Biochemist: The binder covers a mostly helical surface of the abortive infection bacteriophage resistance related protein from Streptococcus suis.

The target: MAALASIAQTCSDGWFFCLRSVQMSSFSHKSFEEQVALLESRGMLFSGEQDKKKAEQKLSIISYYKLKEFARPFSKIVTVDGVRQINYQNTPFKKITVRYYQDKRLRLHLLDALEDIEVALKPK

The starting minibinder: SSSDPNSPEGRARRRRIERAQANFERVVDRAFDETKRFVRREFAKDAKRGEGNPEQLQALLDELNRERDEVKRAHRRFKRAVKRAL

In silico complex, binder last:
């Protein structure tokens, strides 16, 4: 009851509050075009200008921080001229967005099934 | 009383809860298995093009397994709490 309901509620509400605060403070001054350029400079792969334009649109919907979270399995820390930085190892940007939407679909299925337990636990 | 787990009403409620919990377990297994199959298919397409990356595939599968295990752990703890309350 409390554990699964708390986890589901925390993921839905508290996670959104946390991400929204960080997103607004960290990237309020960067255009989506600048965000794509930053990703490309760090090894994200884009197949031409149309792919970059699609990525800008996705960043406007999902957020830069959320995409970095899902890009983490494809990243490694490299040292360039003594400076440590993230490199995305020529990963196509589309792989990140596909992972994001599959994860979202997965979470929605789990939340739907969790609601059935909550209904069964409620007094009449 | 209606709080007695061995009353007809208590047994019926317990069965409903257990059925919903079992369904959640099946949904968890199916959803993660389907996601892993999807991920493997996408990386198989890359491998056919000579663009395979087994380290990235394994990293993503490991992440999915960690997420599944976290859900299963939380669900087991939840099941124990429900059983104590009944």

Structural biologist: It meets that surface with two helices. The structures and every change in binding come from computation, not measurement.

Biochemist: What do A31P and R77P do?

Structural biologist: Binder Ala31 grazes target Leu106, and Arg77 has no lasting partner. The predicted loss is large, with no reliable placement of the binder. Proline probably disrupts both helices.

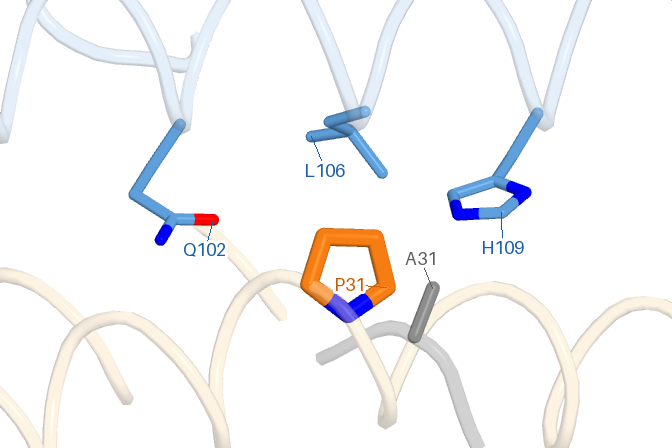
A31P near target Gln102, Leu106 and His109, with the old side chain gray, the new orange and target residues blue. These views use one predicted model apiece and draw its polar contacts as dashes; only those that persist from model to model count as bonds in the text.

Biochemist: And F24M with F38L?

Structural biologist: Phe24 nestles among target Leu110, Ala113, Leu114 and Ile117, while Phe38 meets target Val98 and Gln102. Predicted binding is greatly reduced, with no dependable pose. Losing either ring could be responsible.

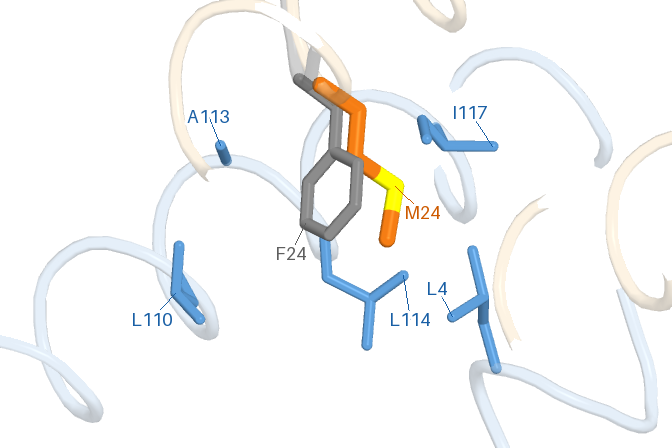
F24M overlaid on the earlier pose, near target Leu110, Leu114 and Ile117.

Biochemist: What about A20W and F24V?

Structural biologist: Ala20 lies against target Asp116 and Ile117, beside Phe24's hydrophobic patch. This is computed to be very unfavorable, and the pose is uncertain. Valine may underfill the patch, or tryptophan crowd its edge.

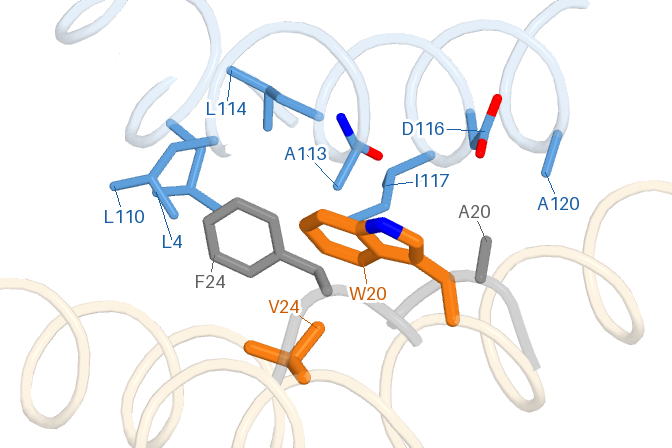
F24V and A20W overlaid on the earlier pose, near target Leu114, Asp116 and Ile117.

Biochemist: Two serines, D46S and V71S?

Structural biologist: Asp46 forms a salt bridge with target Lys95, and Val71 brushes target Leu110. The modelled interface deteriorates sharply, leaving no trustworthy pose. Serine supplies neither the charge nor the nonpolar surface, and either may matter.

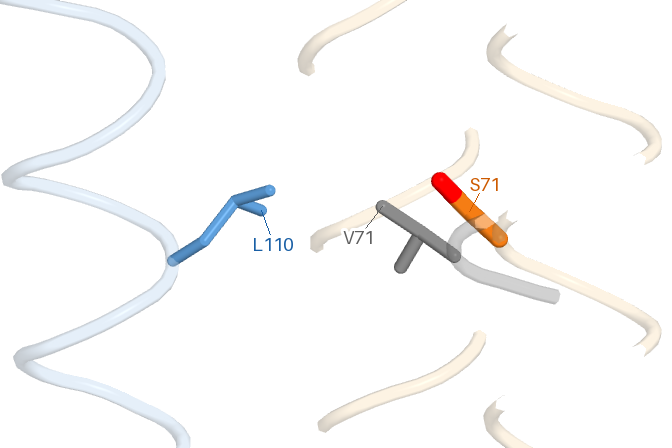
V71S overlaid on the earlier pose, near target Leu110.

Biochemist: F24L with F78M?

Structural biologist: Phe78 touches target Ala3, Leu4, Ile117 and Leu121, sharing Ile117 with Phe24. A large predicted loss follows, without a credible pose. Hydrophobicity is preserved, so shape and size may count.

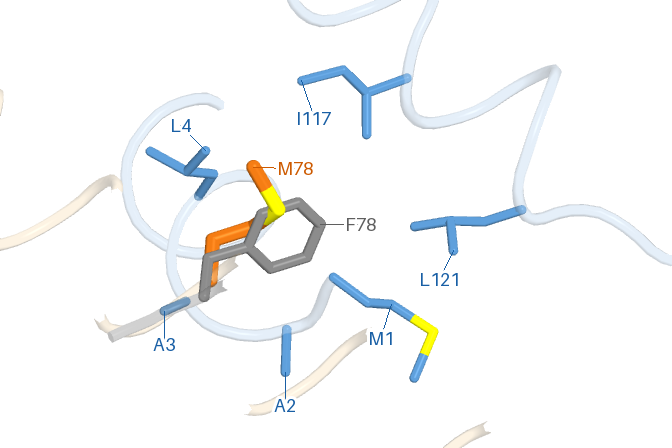
F78M overlaid on the earlier pose, near target Leu4, Ile117 and Leu121.

Biochemist: How do A20I and R77L fare?

Structural biologist: Ala20 adjoins target Asp116 and Ile117, while Arg77 lacks a steady contact. Predicted binding falls steeply, and placement is unreliable. Beta-branched isoleucine may fit this helix site poorly, though Leu77 could also contribute.

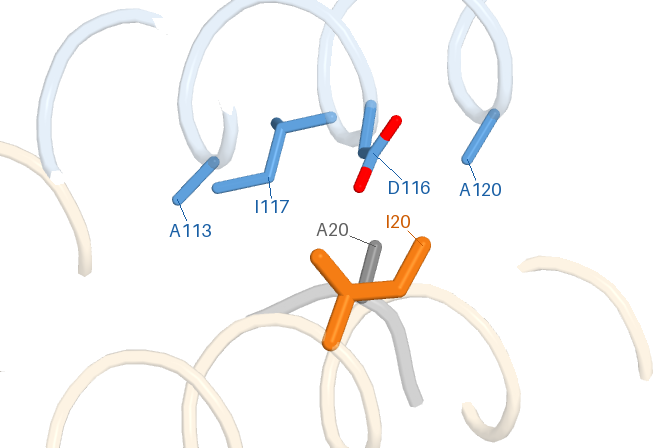
A20I near target Asp116, Ile117 and Ala120.

Biochemist: A20F and L60Q?

Structural biologist: Besides Ala20, this replaces Leu60, which leans on target Arg99. The pair is computed to be strongly unfavorable, with no convincing pose. A rigid ring at 20 or polarity at 60 might be the cause.

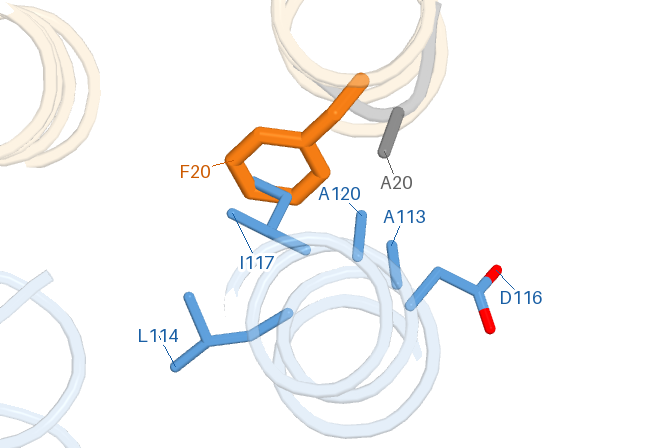
A20F overlaid on the earlier pose, near target Asp116, Ile117 and Ala120.

Biochemist: What happens with V28D and L60I?

Structural biologist: Val28 touches target Leu110, and Leu60 target Arg99. The modelled interface deteriorates badly and the pose is unresolved. Burying a charge against leucine is plausibly costly, though isoleucine's part is unknown.

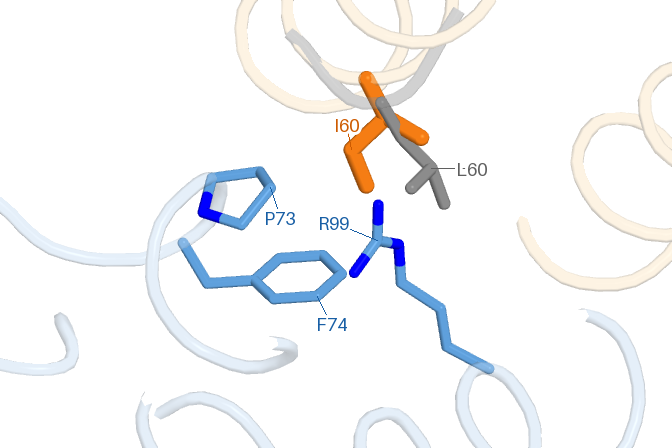
L60I overlaid on the earlier pose, near target Pro73, Phe74 and Arg99.

Biochemist: F32W and D46Q?

Structural biologist: Phe32 rests on target Leu106, and Asp46 pairs with target Lys95. The predicted loss is large, again without a secure pose. Glutamine cannot form that salt bridge, and tryptophan may be too bulky.

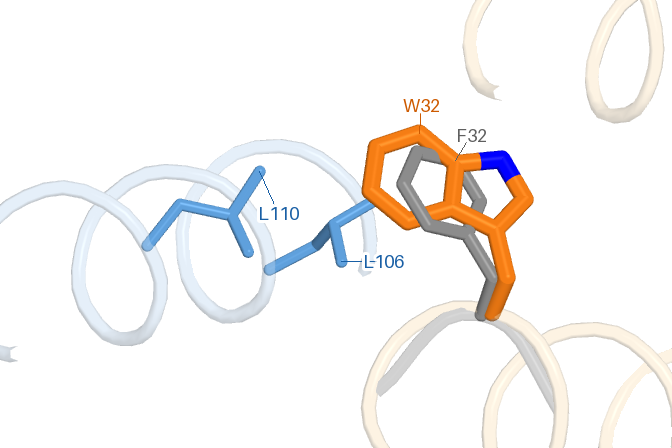
F32W overlaid on the earlier pose, near target Leu106 and Leu110.

Biochemist: I17V and A31S?

Structural biologist: Ile17 contacts target Ala120 and Leu121, while Ala31 skims target Leu106. This brings a predicted gain, and both mutations carry into the best design so far. Val17 keeps the same partners, and Ser31 lightly touches target Leu106, His109 and Leu110. Such small contact changes don't clearly explain it.

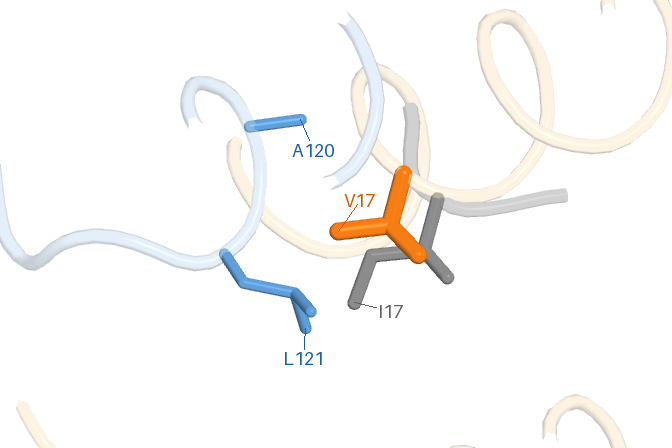
I17V beside target Ala120 and Leu121.

Biochemist: What about N23R and V82L?

Structural biologist: Asn23 grazes target Ala113 and Asp116, and Val82 meets target Leu121. Predicted binding is reduced against the best design so far. Yet Arg23 forms salt bridges with target Asp112 and Asp116, and Leu82 retains its partner. The contacts leave the loss unexplained.

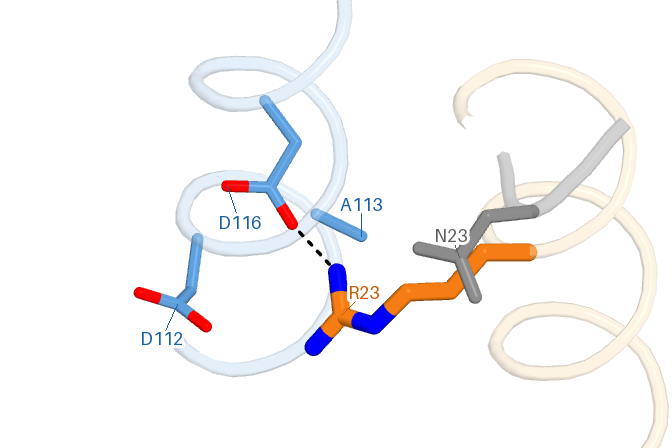
N23R beside target Asp112, Ala113 and Asp116.

Biochemist: F32Y with F43M?

Structural biologist: Phe32 sits on target Leu106, while Phe43 brushes target Phe74 and Lys95. The modelled interface deteriorates. Tyr32 adds target Gln102, Met43 has no steady partner, and the binder shifts. Hydrogen bonds form to target Gln102 and Arg105, but perhaps fail to offset lost packing, including binder Val27 on target Ala113 and binder Val28 on target Leu110.

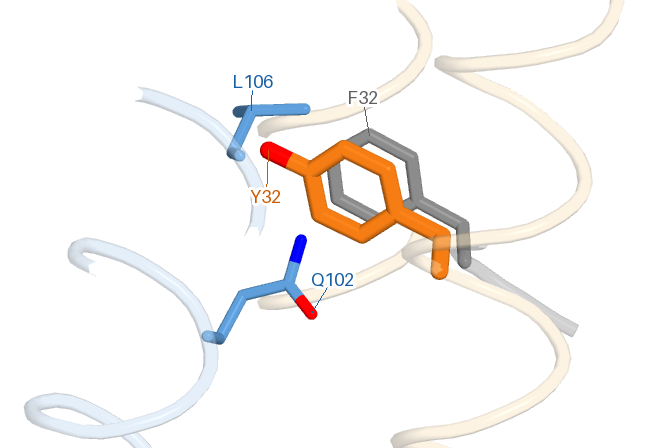
F32Y near target Gln102 and Leu106, with the old binder overlaid on the new pose.

Biochemist: F38L and V39W?

Structural biologist: Phe38 covers target Val98 and Gln102, while Val39 has no consistent contact. Predicted binding is improved, making this the best design so far. Leu38 only skims Gln102, but Trp39 spreads across target Lys95, Val98 and Arg99, whose long side chains offer nonpolar surface. That plausibly outweighs the lost ring. Binder Gln56 also gains hydrogen bonds to target Thr91 and the Phe74 backbone.

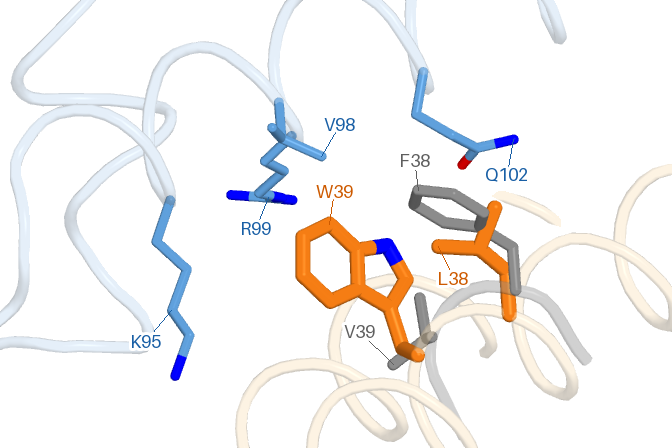
V39W and F38L beside target Lys95, Val98, Arg99 and Gln102.

Biochemist: E63G and V82E?

Structural biologist: Glu63 forms salt bridges with target Arg72 and Arg99, and Val82 touches target Leu121. The result is a predicted loss. Gly63 gives up those bridges and may loosen the helix, while Glu82 puts a charge against Leu121.

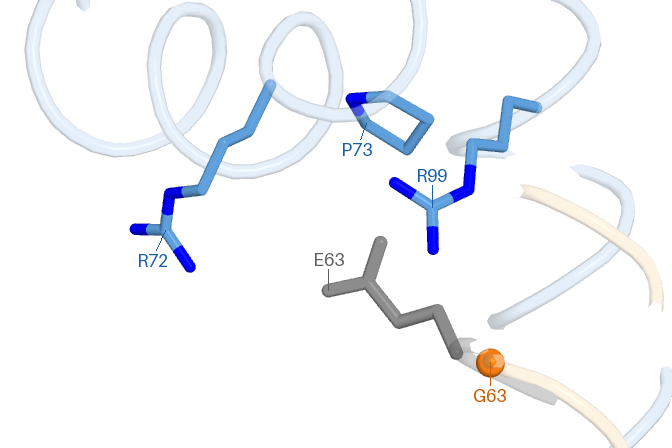
E63G near target Arg72, Pro73 and Arg99.

Biochemist: A20S with F24R?

Structural biologist: Ala20 borders target Asp116 and Ile117, and Phe24's patch now includes target Ile7. This is computed to be highly unfavorable, with no reliable pose. Arginine probably suits those hydrophobic surroundings poorly, though serine's effect isn't separable.

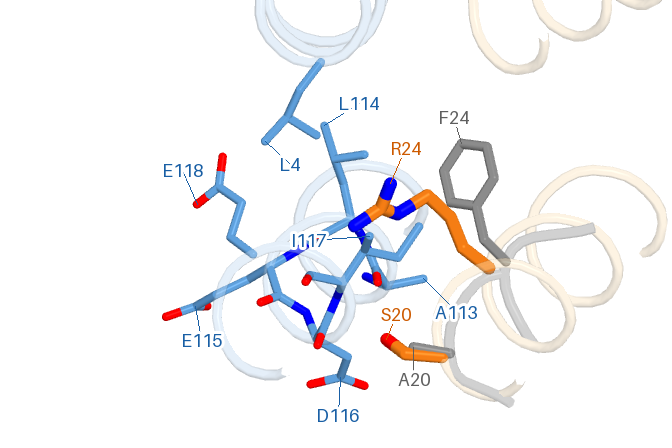
F24R and A20S overlaid on the earlier pose, near target Leu114, Asp116 and Ile117.

Biochemist: And F24M with L60F?

Structural biologist: Phe24 occupies that same patch, and Leu60 contacts target Pro73 and Arg99. Predicted binding drops heavily, and the pose is doubtful. Every replacement of Phe24 accompanies a large loss, suggesting its ring matters, although none comes alone.

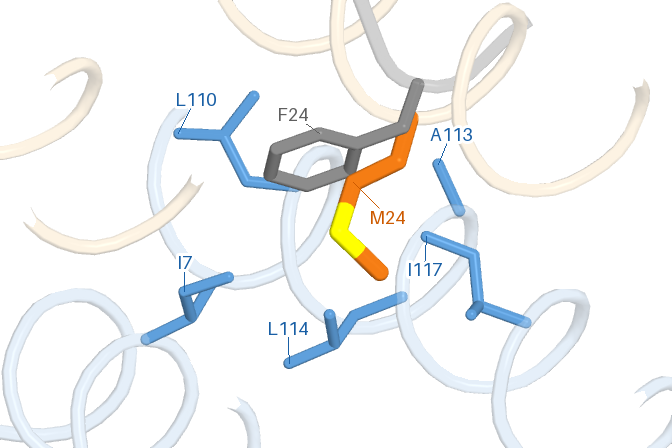
F24M overlaid on the earlier pose, near target Ile7, Leu110, Leu114 and Ile117.

Biochemist: L60A and A74M?

Structural biologist: Leu60 spans target Pro73 and Arg99, and binder Ala74 touches target Ile7. The modelled interface deteriorates. Ala60 keeps only Pro73, while Met74 meets target Phe17. Other binder residues join it there, but Trp39 loses target Val98, and Phe43 and Gln56 lose contacts with target Phe74. The exchange seems a poor one.

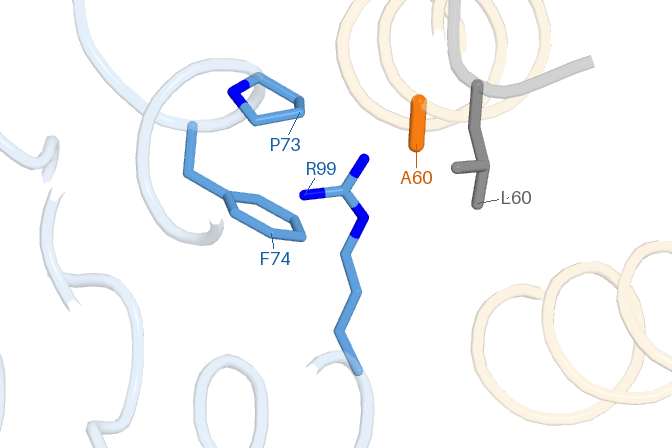
L60A near target Pro73, Phe74 and Arg99.

Biochemist: T35N and L38F?

Structural biologist: Thr35 lightly touches target Gln102 and Leu106, and Leu38 grazes Gln102. There is a predicted gain, giving a new best design so far. Asn35 settles against Gln102, and the restored Phe38 covers target Val98 and Gln102 alongside Trp39. Fuller coverage probably helps, even though binder Glu63 loses its bridge to target Arg99 and Phe78 loses target Ala3 and Leu4.

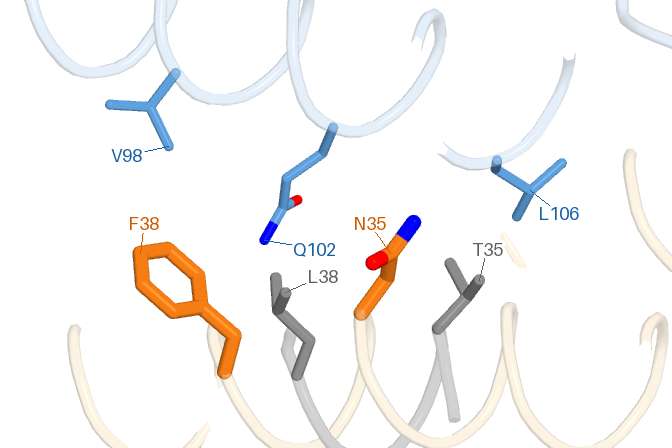
T35N and L38F beside target Val98, Gln102 and Leu106.

Biochemist: A20L and F32H?

Structural biologist: Ala20 contacts target Asp116 and Ile117, and Phe32 target Leu106. Predicted binding is essentially unchanged, so neither mutation is kept. Leu20 retains both partners, while His32 has no steady one. Position 20 apparently can hold a larger side chain, and Phe32's contact may be dispensable, unless opposing effects cancel.

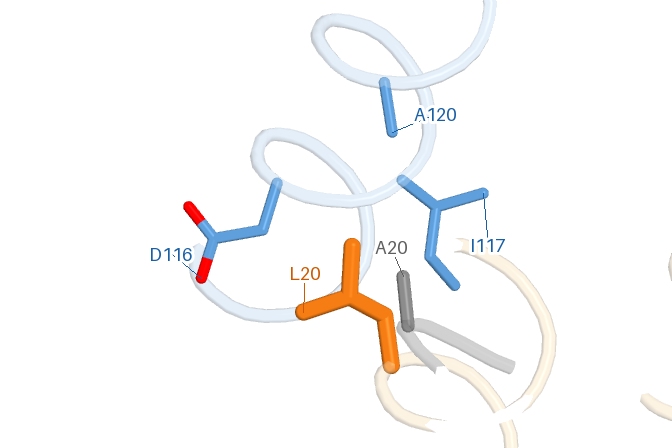
A20L beside target Asp116, Ile117 and Ala120.

Biochemist: Which design is best overall?

Structural biologist: The one carrying I17V, A31S, T35N and V39W, with Phe38 restored. Its modelled interface is confident, with a large predicted gain over the start.

Its sequence: SSSDPNSPEGRARRRRVERAQANFERVVDRSFDENKRFWRREFAKDAKRGEGNPEQLQALLDELNRERDEVKRAHRRFKRAVKRAL

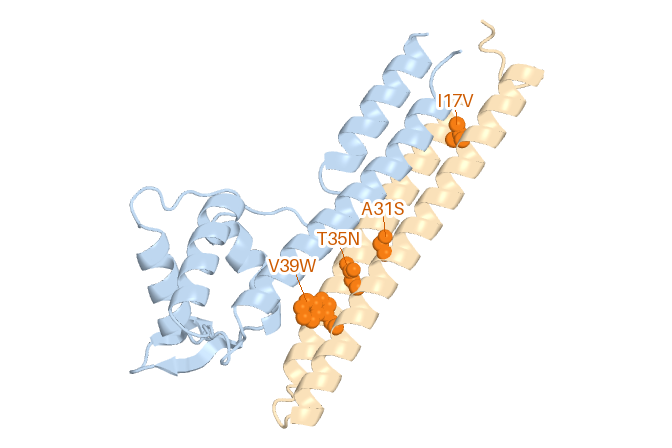
The final complex, with the target pale blue, the binder pale orange and side chains that differ from the start as orange spheres.

Biochemist: So what does this target want from a binder?

Structural biologist: The predictions favor hydrophobic coverage along the target's helical face. That means binder Phe24 among target Leu110, Ala113, Leu114 and Ile117, flanked by nonpolar Val17, Val28, Phe78 and Val82. Further along, they favor aromatic Phe38 and Trp39 over target Val98 and its neighbors, small polar residues at binder positions 31 and 35, and Leu60 against target Pro73, Phe74 and Arg99.

Binder Gln56 supplies hydrogen bonds, while acidic Asp46, Glu63 and Glu67 pair with target Lys95, Arg72 and Arg99, respectively. The predictions discourage prolines or glycine within the helices, charges against hydrophobic patches, and replacing Phe24 or Leu60. Added salt bridges don't guarantee a predicted gain. Because the mutations come in pairs, each single-position preference remains an inference.